# A nanobody against a putative quinol monooxygenase

The starting design was a 119-residue nanobody that met its target, a putative quinol monooxygenase from Actinomycetes, mainly through CDR3.

Target sequence: MSLLQCRSVVAVKAGQWEAAKEVASEQVRDANQRPGTLVYEIYVDEPAHRLVQMAVYRDAEGWLSHSRSNPHAARYMTMVDLVSLEVHGDATPELKEILAGFGAAVILPSVSVTD

Starting nanobody: QVQLQESGGGLVQAGGSLRLSCAASGITVRNKKLAWYRQTPGKQRERIAIITSDGTIKYVDSVKGRFTISRDDAKNTMYLQMNSLIPEDTAVYYCNLSLLVGLSILAFWGRGTQVTVSS

Computed backbone of the complex, before any changes:
């Protein structure tokens, strides 16, 4: 079984830095209450005005469940621009299809551990 | 408040053309993942055309060469030009806009517009 380990970087829009950090804190509190979200942290790059989201999900369903029900995402959308998203692990066909077409999204599968 | 509204559907003879429009409000179409879907009764909604966030365009085989997806950033509108229509193209057509926000996916849908192609 392969966990999904995710890292995204967002650039914070001008004038939104303190508000974006507040929303980031709210997202961390919410995410850590969710089944299937095993680790969720947001790191601050103060000089670059970037926020780094790092998470571990039990599986693809854990990510989709959190991703589709994050109550803070719409507000965060007004404050940030996506720089990159890396997903490490074995994505289901559904997850691959959903992420297809996001130019900043990269999916890297696990190494094969079989004979 | 994000809203997507389709227009341009209707009845058309086989071999004809239609242009669908999808006007967005509350969000810009620039640099978003944009798609057209269609659905016939009793079947799952099918994505038929997509503009990726980096501008790459893809189509399913059944519409390649006949349909063209495009975007007008100044009018905040996406389009689907449908040429050489056949009865099998009869469906409700939906526009879709999606984006990544941190580790979350937000997606917005229009209410759909009916396209009917008579033989």
């Amino acid at each position: 079984m392969s966990l999904l380990q995710c890292r995204s970087v967002v650039a914070v829009k001008a004038g939104q830095w303190e508000a974006a950090k507040e929303v980031a804190s709210e997202q961390v509190r919410d995410a850590n209450q969710r089944p299937g979200t095993l680790v969720y942290e947001i790191y601050v790059d103060e000089p670059a005005h970037r926020l780094v989201q790092m998470a571990v999900y039990r599986d693809a369903e854990g990510w989709l469940s959190h991703s589709r029900s994050n109550p803070h995402a719409a507000r965060y959308m007004t404050m940030v621009d996506l720089v990159s998203l890396e997903v490490h692990g074995d994505a289901t066909p559904e997850l691959k299809e959903i992420l297809a077409g996001f130019g900043a999204a990269v999916i890297l599968p696990s190494v094969s551990v079989t004979d | 408040q994000v809203q997507l509204q389709e227009s341009g559907g209707g009845l058309v003879q086989a071999g004809g053309s239609l242009r669908l429009s999808c006007a967005a409000s509350g969000i810009t179409v620039r640099n978003k993942k944009l798609a057209w879907y269609r659905q016939t009764p009793g079947k799952q909604r099918e994505r038929i055309a997509i503009i990726t966030s980096d501008g790459t365009i893809k189509y399913v085989d059944s519409v390649k060469g006949r349909f063209t997806i495009s975007r007008d950033d100044a009018k905040n509108t996406m389009y689907l030009q449908m040429n050489s229509l056949i009865p099998e193209d009869t469906a409700v057509y939906y526009c879709n806009l999606s984006l990544l926000v941190g580790l979350s996916i937000l997606a917005f849908w229009g209410r759909g517009t009916q396209v009917t192609v008579s033989s």

Numbering is sequential along each chain, with no antibody scheme. The binder's CDR3 lay between the target's strands and helices, with L103 against target C6, S8, Y40 and Q53. Binder K33, T52, S53 and D54 lined the target segment from I98 to G103, and framework R47 formed a salt bridge with target E97.

All structures and binding effects described here were calculated, not measured. Each variant was compared with the baseline, the best design up to that point. Edits always refer to the binder.

## CDR3 and the target's strands

D54G+L99F+L100V reduced predicted binding. At position 54, glycine gave up the aspartate's contact with target G103. The new F99 still lay on target M77, and V100 still reached target L82, L85 and F102. The shorter valine may have filled that hydrophobic patch less fully, but the edits could not be separated.

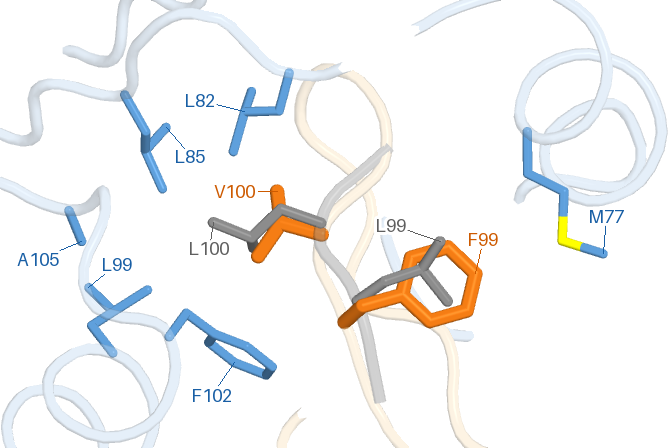
L100V and L99F beside target M77, L82, L85 and F102, with old side chains gray, new ones orange and target residues blue. Only one of the repeated predictions is pictured each time, with dashes for its possible hydrogen bonds; the discussion ignores those that don't recur across predictions.

With D54R+G102H+L103A, computed binding went down. Binder R54 kept the contact with target G103, and H102 traded glycine's backbone hydrogen bond to target S8 for side-chain bonds to S8 and Y76. Binder A103 made backbone bonds and touched target W63, but lost the leucine's packing on target C6, S8, Y40 and Q53. The added polar contacts probably did not repay the emptied pocket.

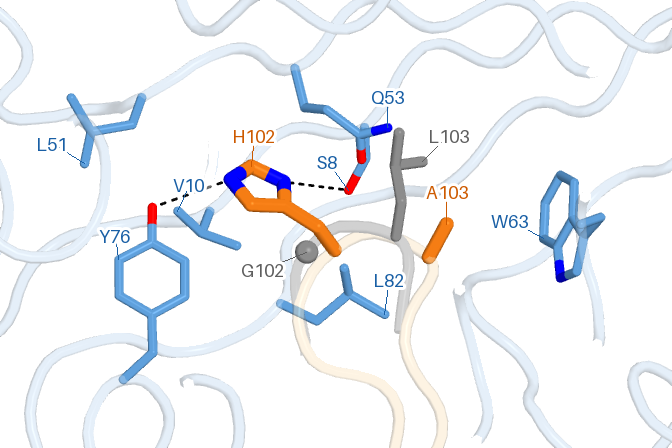
L103A and G102H near target S8, V10, Q53, W63 and Y76.

S53I+S98I+G102S also underperformed in silico. Isoleucine at 53 rested on target G101 and F102 but lost the serine's hydrogen bonds to the backbone of target G101 and G103. Binder I98 only grazed target F102, while S102 touched target Q53 and Y76 without glycine's bond to S8. Losing backbone hydrogen bonds in both loops was a plausible cost.

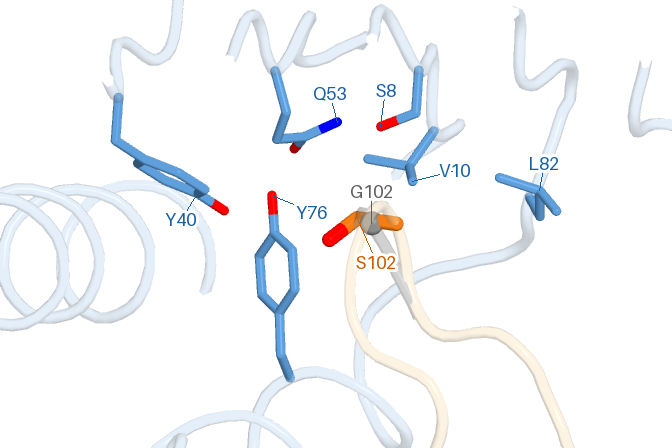
G102S among target S8, Q53 and Y76.

The calculation disfavored S53A+S98N+L103Y. Binder Y103 kept the leucine's partners, added target A55, W63 and L85, and hydrogen-bonded to the strand backbone. However, binder G102 lost its bond to target S8, and S104 its packing on target S67, suggesting that the ring displaced its neighbors. Binder A53 held the backbone bond to target G101 but not the bond to G103, and N98 stayed on target F102.

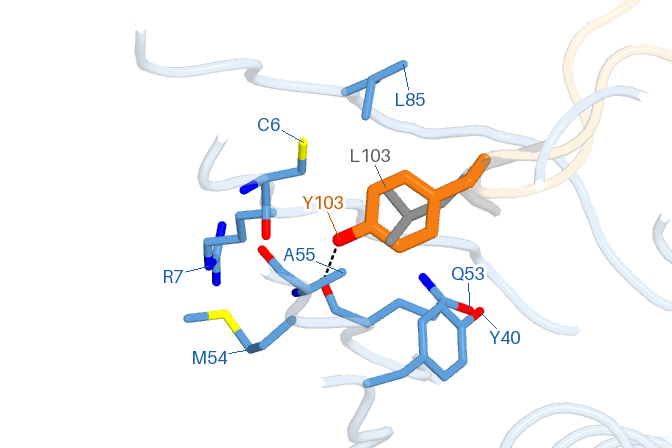
L103Y beside target C6, Y40, Q53, A55 and L85.

S53R+L99P+L106G was predicted to destabilize the complex severely, and no reliable binding arrangement emerged. The replaced residues had bonded to target G101 and G103 (S53) and covered target A73, A74 and M77 (L99 and L106). Proline restricts the backbone and glycine removes a side chain altogether, so CDR3 may have lost its shape, though the bulky arginine could also have interfered.

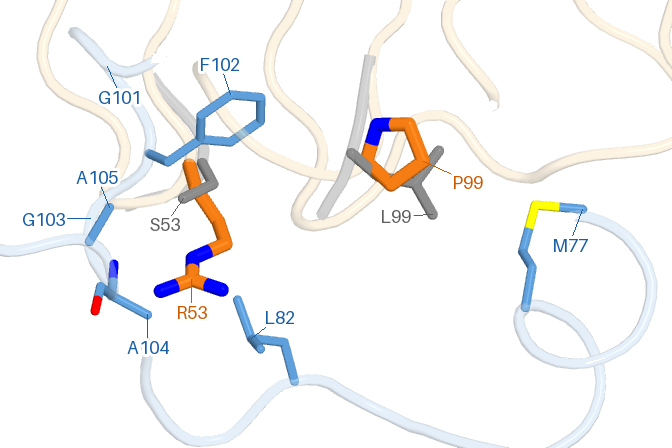
S53R and L99P laid onto the earlier design's pose, near target M77, G101, F102 and G103.

## Around target F102 and N70

T52V+S53T+L100I improved predicted binding and became the baseline. Binder V52 stayed on target G101. Binder T53 kept the serine's hydrogen bonds, added one to the backbone of target G101, and packed on target F102. Threonine offers a hydroxyl and a methyl together, which would suit exposed backbone next to an aromatic ring. Binder I100 retained the leucine's partners, target L82, L85 and F102. No edit could be credited alone.

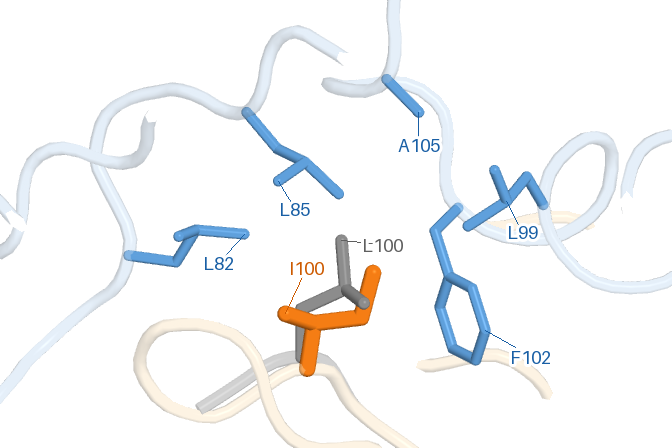
L100I against target L82, L85 and F102.

Computed binding fell sharply with T53Q+L103N+S104H. Binder Q53 kept its backbone pairing with target G101 but lost the threonine's other bonds. Binder N103 hydrogen-bonded to target S8 and gave up the leucine's packing. Where serine had met target S67 and N70, H104 also reached Q27, Y40 and H66. Placing a polar amide where leucine had been buried may have outweighed these additions.

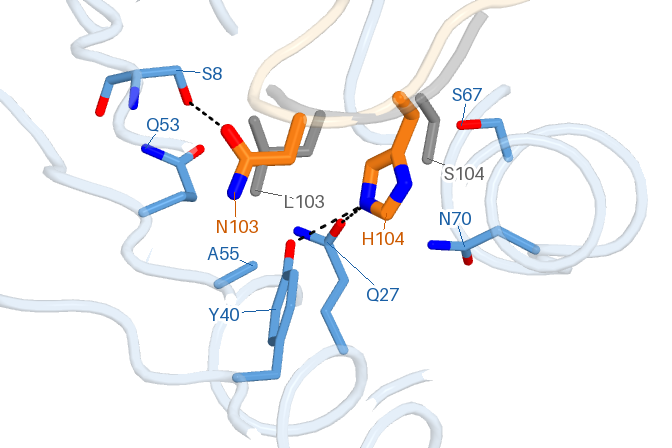
L103N and S104H near target S8, Q27, Y40, S67 and N70.

S98G+L99I+S104D outperformed the baseline in silico and replaced it. Binder D104 kept the serine's hydrogen bond to target N70 and its contact with S67, and now packed on N70 too; a short carboxylate is a good acceptor for an amide. Binder I99 remained on target M77, while G98 largely withdrew from target F102. Binder L106 and F108 left target M77, and L103 left Y40, so the contacts explained the gain only in part.

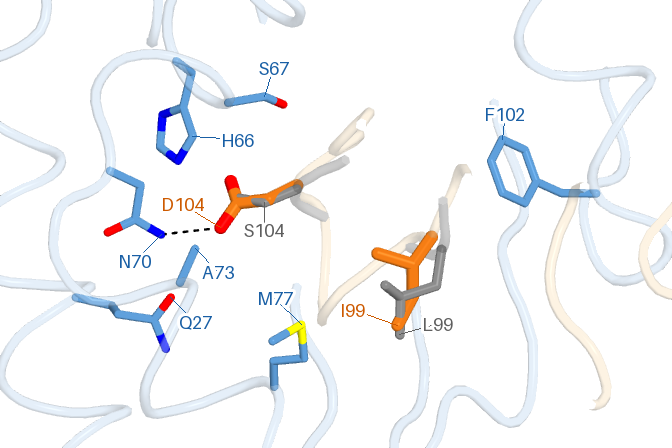
S104D and L99I near target S67, N70 and M77.

K33A+L106I+A107P was predicted to stabilize the complex, and all three edits were carried forward. Binder A33 touched target G101 and F102 as the lysine had, and V52 now reached F102 as well. Removing a long, charged side chain may have let this nonpolar surface sit closer. Binder R47 exchanged its salt bridge with target E97 for a bond to that residue's backbone. Binder I106 had less contact with target A73 than the leucine, and position 107 stayed clear of the target, so any effect of the proline was presumably on loop shape.

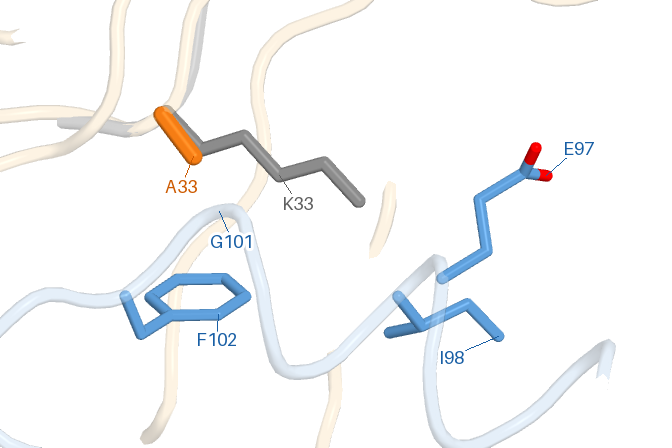
K33A beside target E97, I98, G101 and F102.

## The CDR3 tip and its flanks

Predicted binding was reduced by I50L+L103I+F108K. Binder L50 made fuller contact with target G101, and K108, like the phenylalanine, had no lasting partner. Binder I103 touched target Y40 in place of A55, while I99 lost target M77 and I100 lost target L85. Isoleucine branches nearer the backbone than leucine does, which may have shifted the loop.

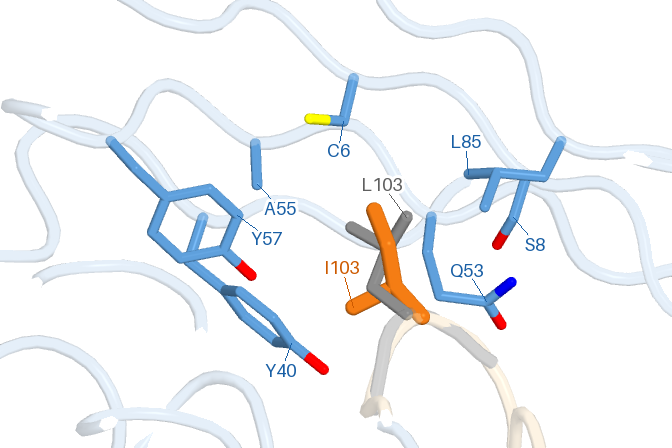
L103I among target C6, S8, Y40, Q53 and A55.

T53P+L103Y+I105P was strongly disfavored by the calculation, which found no dependable pose. In the baseline, binder T53 and I105 made backbone hydrogen bonds to target G101 and S67, respectively, and I105 also lay on target W63 and L64. Proline cannot donate a backbone hydrogen bond, a possible problem at either site, and tyrosine again put extra bulk in the leucine's pocket.

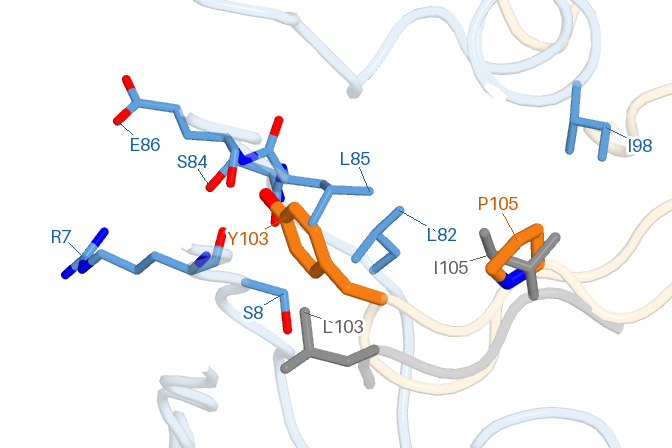
L103Y and I105P laid onto the earlier design's pose, with target R7, S8, L85 and I98.

G98R+I99S+V101T underperformed by a wide margin in silico. Binder R98 reached target I98 and F102, which glycine had hardly approached. Binder S99 only brushed target M77, where isoleucine had packed, and T101 took the valine's place on target Y76 and M77. Both edits brought hydroxyls to a hydrophobic helix face, where shedding water was probably poorly compensated.

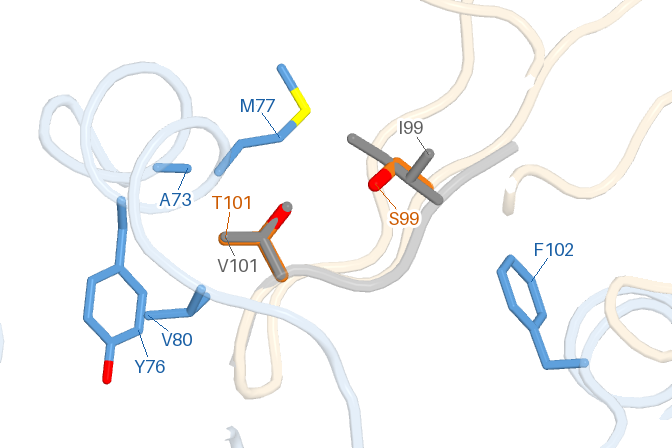
V101T and I99S near target Y76, M77 and F102.

For A33L+T53S+L103G, computed binding dropped steeply and the binder could not be placed with confidence. Glycine removed the side chain that had packed on target C6, S8, Q53 and A55, and leucine added bulk where alanine had faced target G101 and F102. Serine at 53 had been tolerated in the starting design, so the other edits were likelier causes.

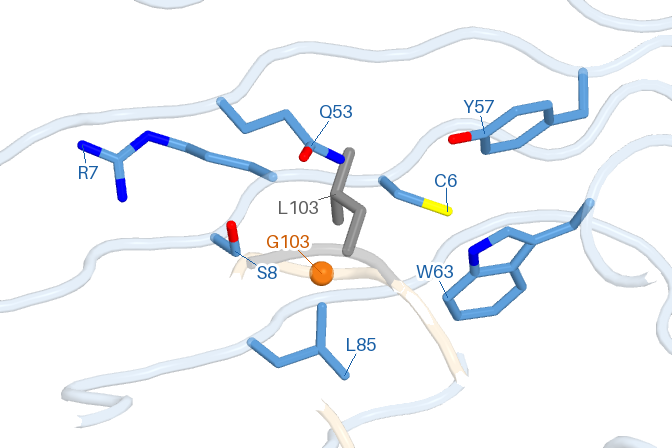
L103G with target C6, S8, Q53 and W63.

G98M+G102I+I105Y greatly reduced predicted binding and also left the pose uncertain. Every edit enlarged a side chain: at 98 near target F102, at 102 where glycine had bonded to target S8, and at 105 where isoleucine had rested on target W63 and L64. Crowding, or the loss of backbone angles that glycine readily adopts, could have been responsible.

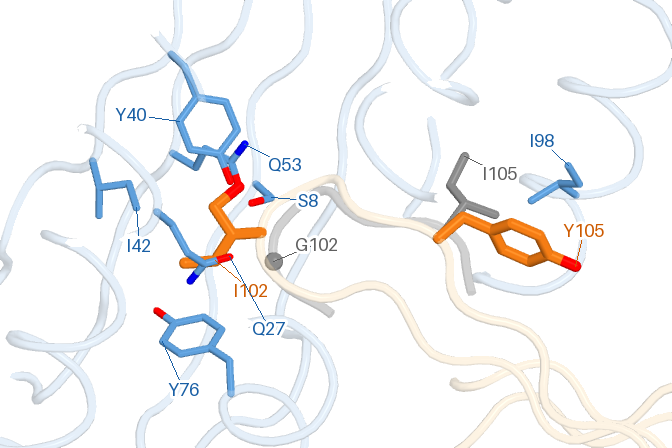
G102I and I105Y with target S8, Y40, Q53 and Y76.

I100F+G102F+L103T was predicted to destabilize the complex heavily, again without a trustworthy pose. Aromatic rings replaced the isoleucine on target L82, L85 and F102 and the glycine beside target S8, while a shorter, polar residue replaced the pocket leucine. The loop tip seemed to need a particular shape as well as hydrophobicity.

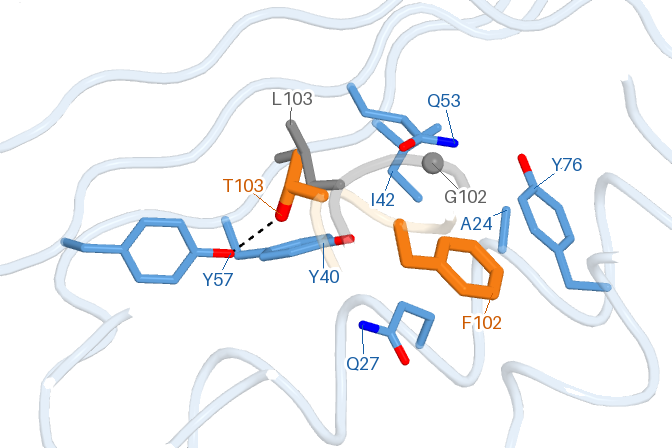
L103T and G102F with target Y40, Q53, Y57 and Y76.

A33V+D54Y+L103Y sent computed binding far down and shifted the pose. Binder Y103 left the leucine's pocket, bonding to target Q27 and lying on A73 and M77. Binder Y54 touched target L82, whereas the aspartate had met G103, and both V33 and V52 lacked the baseline's contact with target F102. Tyrosine at 103 had entered the pocket earlier, so the shift probably involved the surrounding edits too.

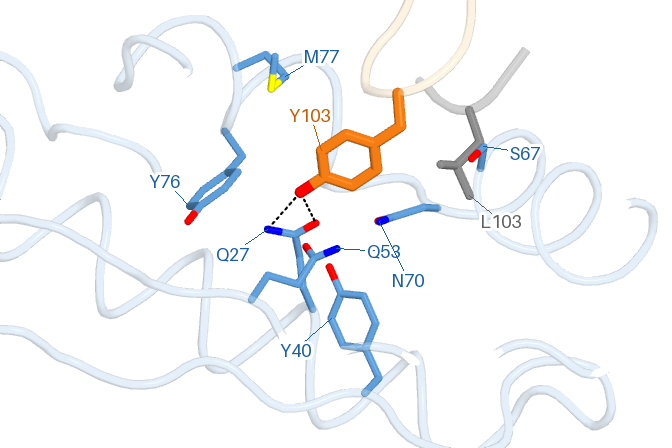
L103Y near target Q27, Y76 and M77, with the old binder laid onto the new pose.

## The whole interface

The best design carried K33A+T52V+S53T+S98G+L99I+L100I+S104D+L106I+A107P. It far outperformed the starting design in silico, with a confidently predicted interface.

Best nanobody: QVQLQESGGGLVQAGGSLRLSCAASGITVRNKALAWYRQTPGKQRERIAIIVTDGTIKYVDSVKGRFTISRDDAKNTMYLQMNSLIPEDTAVYYCNLGIIVGLDIIPFWGRGTQVTVSS

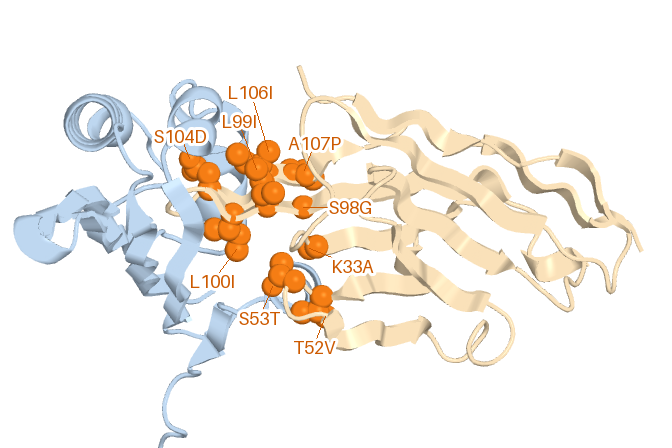
The whole final complex, with the target pale blue, the binder pale orange and side chains that differ from the start as orange spheres.

The predictions favored a CDR3 tip with glycine at 102, its backbone bonded to target S8, and leucine at 103, packed on target C6, S8, Q53 and A55. Every variant that changed either was disfavored, although always alongside other edits. Around the tip, they favored aliphatic side chains: binder I99 and V101 on target M77, I100 on target L82, L85 and F102, and I105 on target W63 and L64. Aspartate at 104 supplied a short polar partner for target N70.

Along target G101 to G103, the favored binder had alanine at 33, valine at 52, threonine at 53 for backbone hydrogen bonding, and aspartate at 54, with R47 nearby on target E97. The calculations argued against bulk at 33, 98 and 102, aromatic or polar replacements at 103, hydroxyls facing target M77, and proline at 53, 99 or 105. Extra contacts often accompanied lower predicted binding when existing packing or backbone bonds were lost.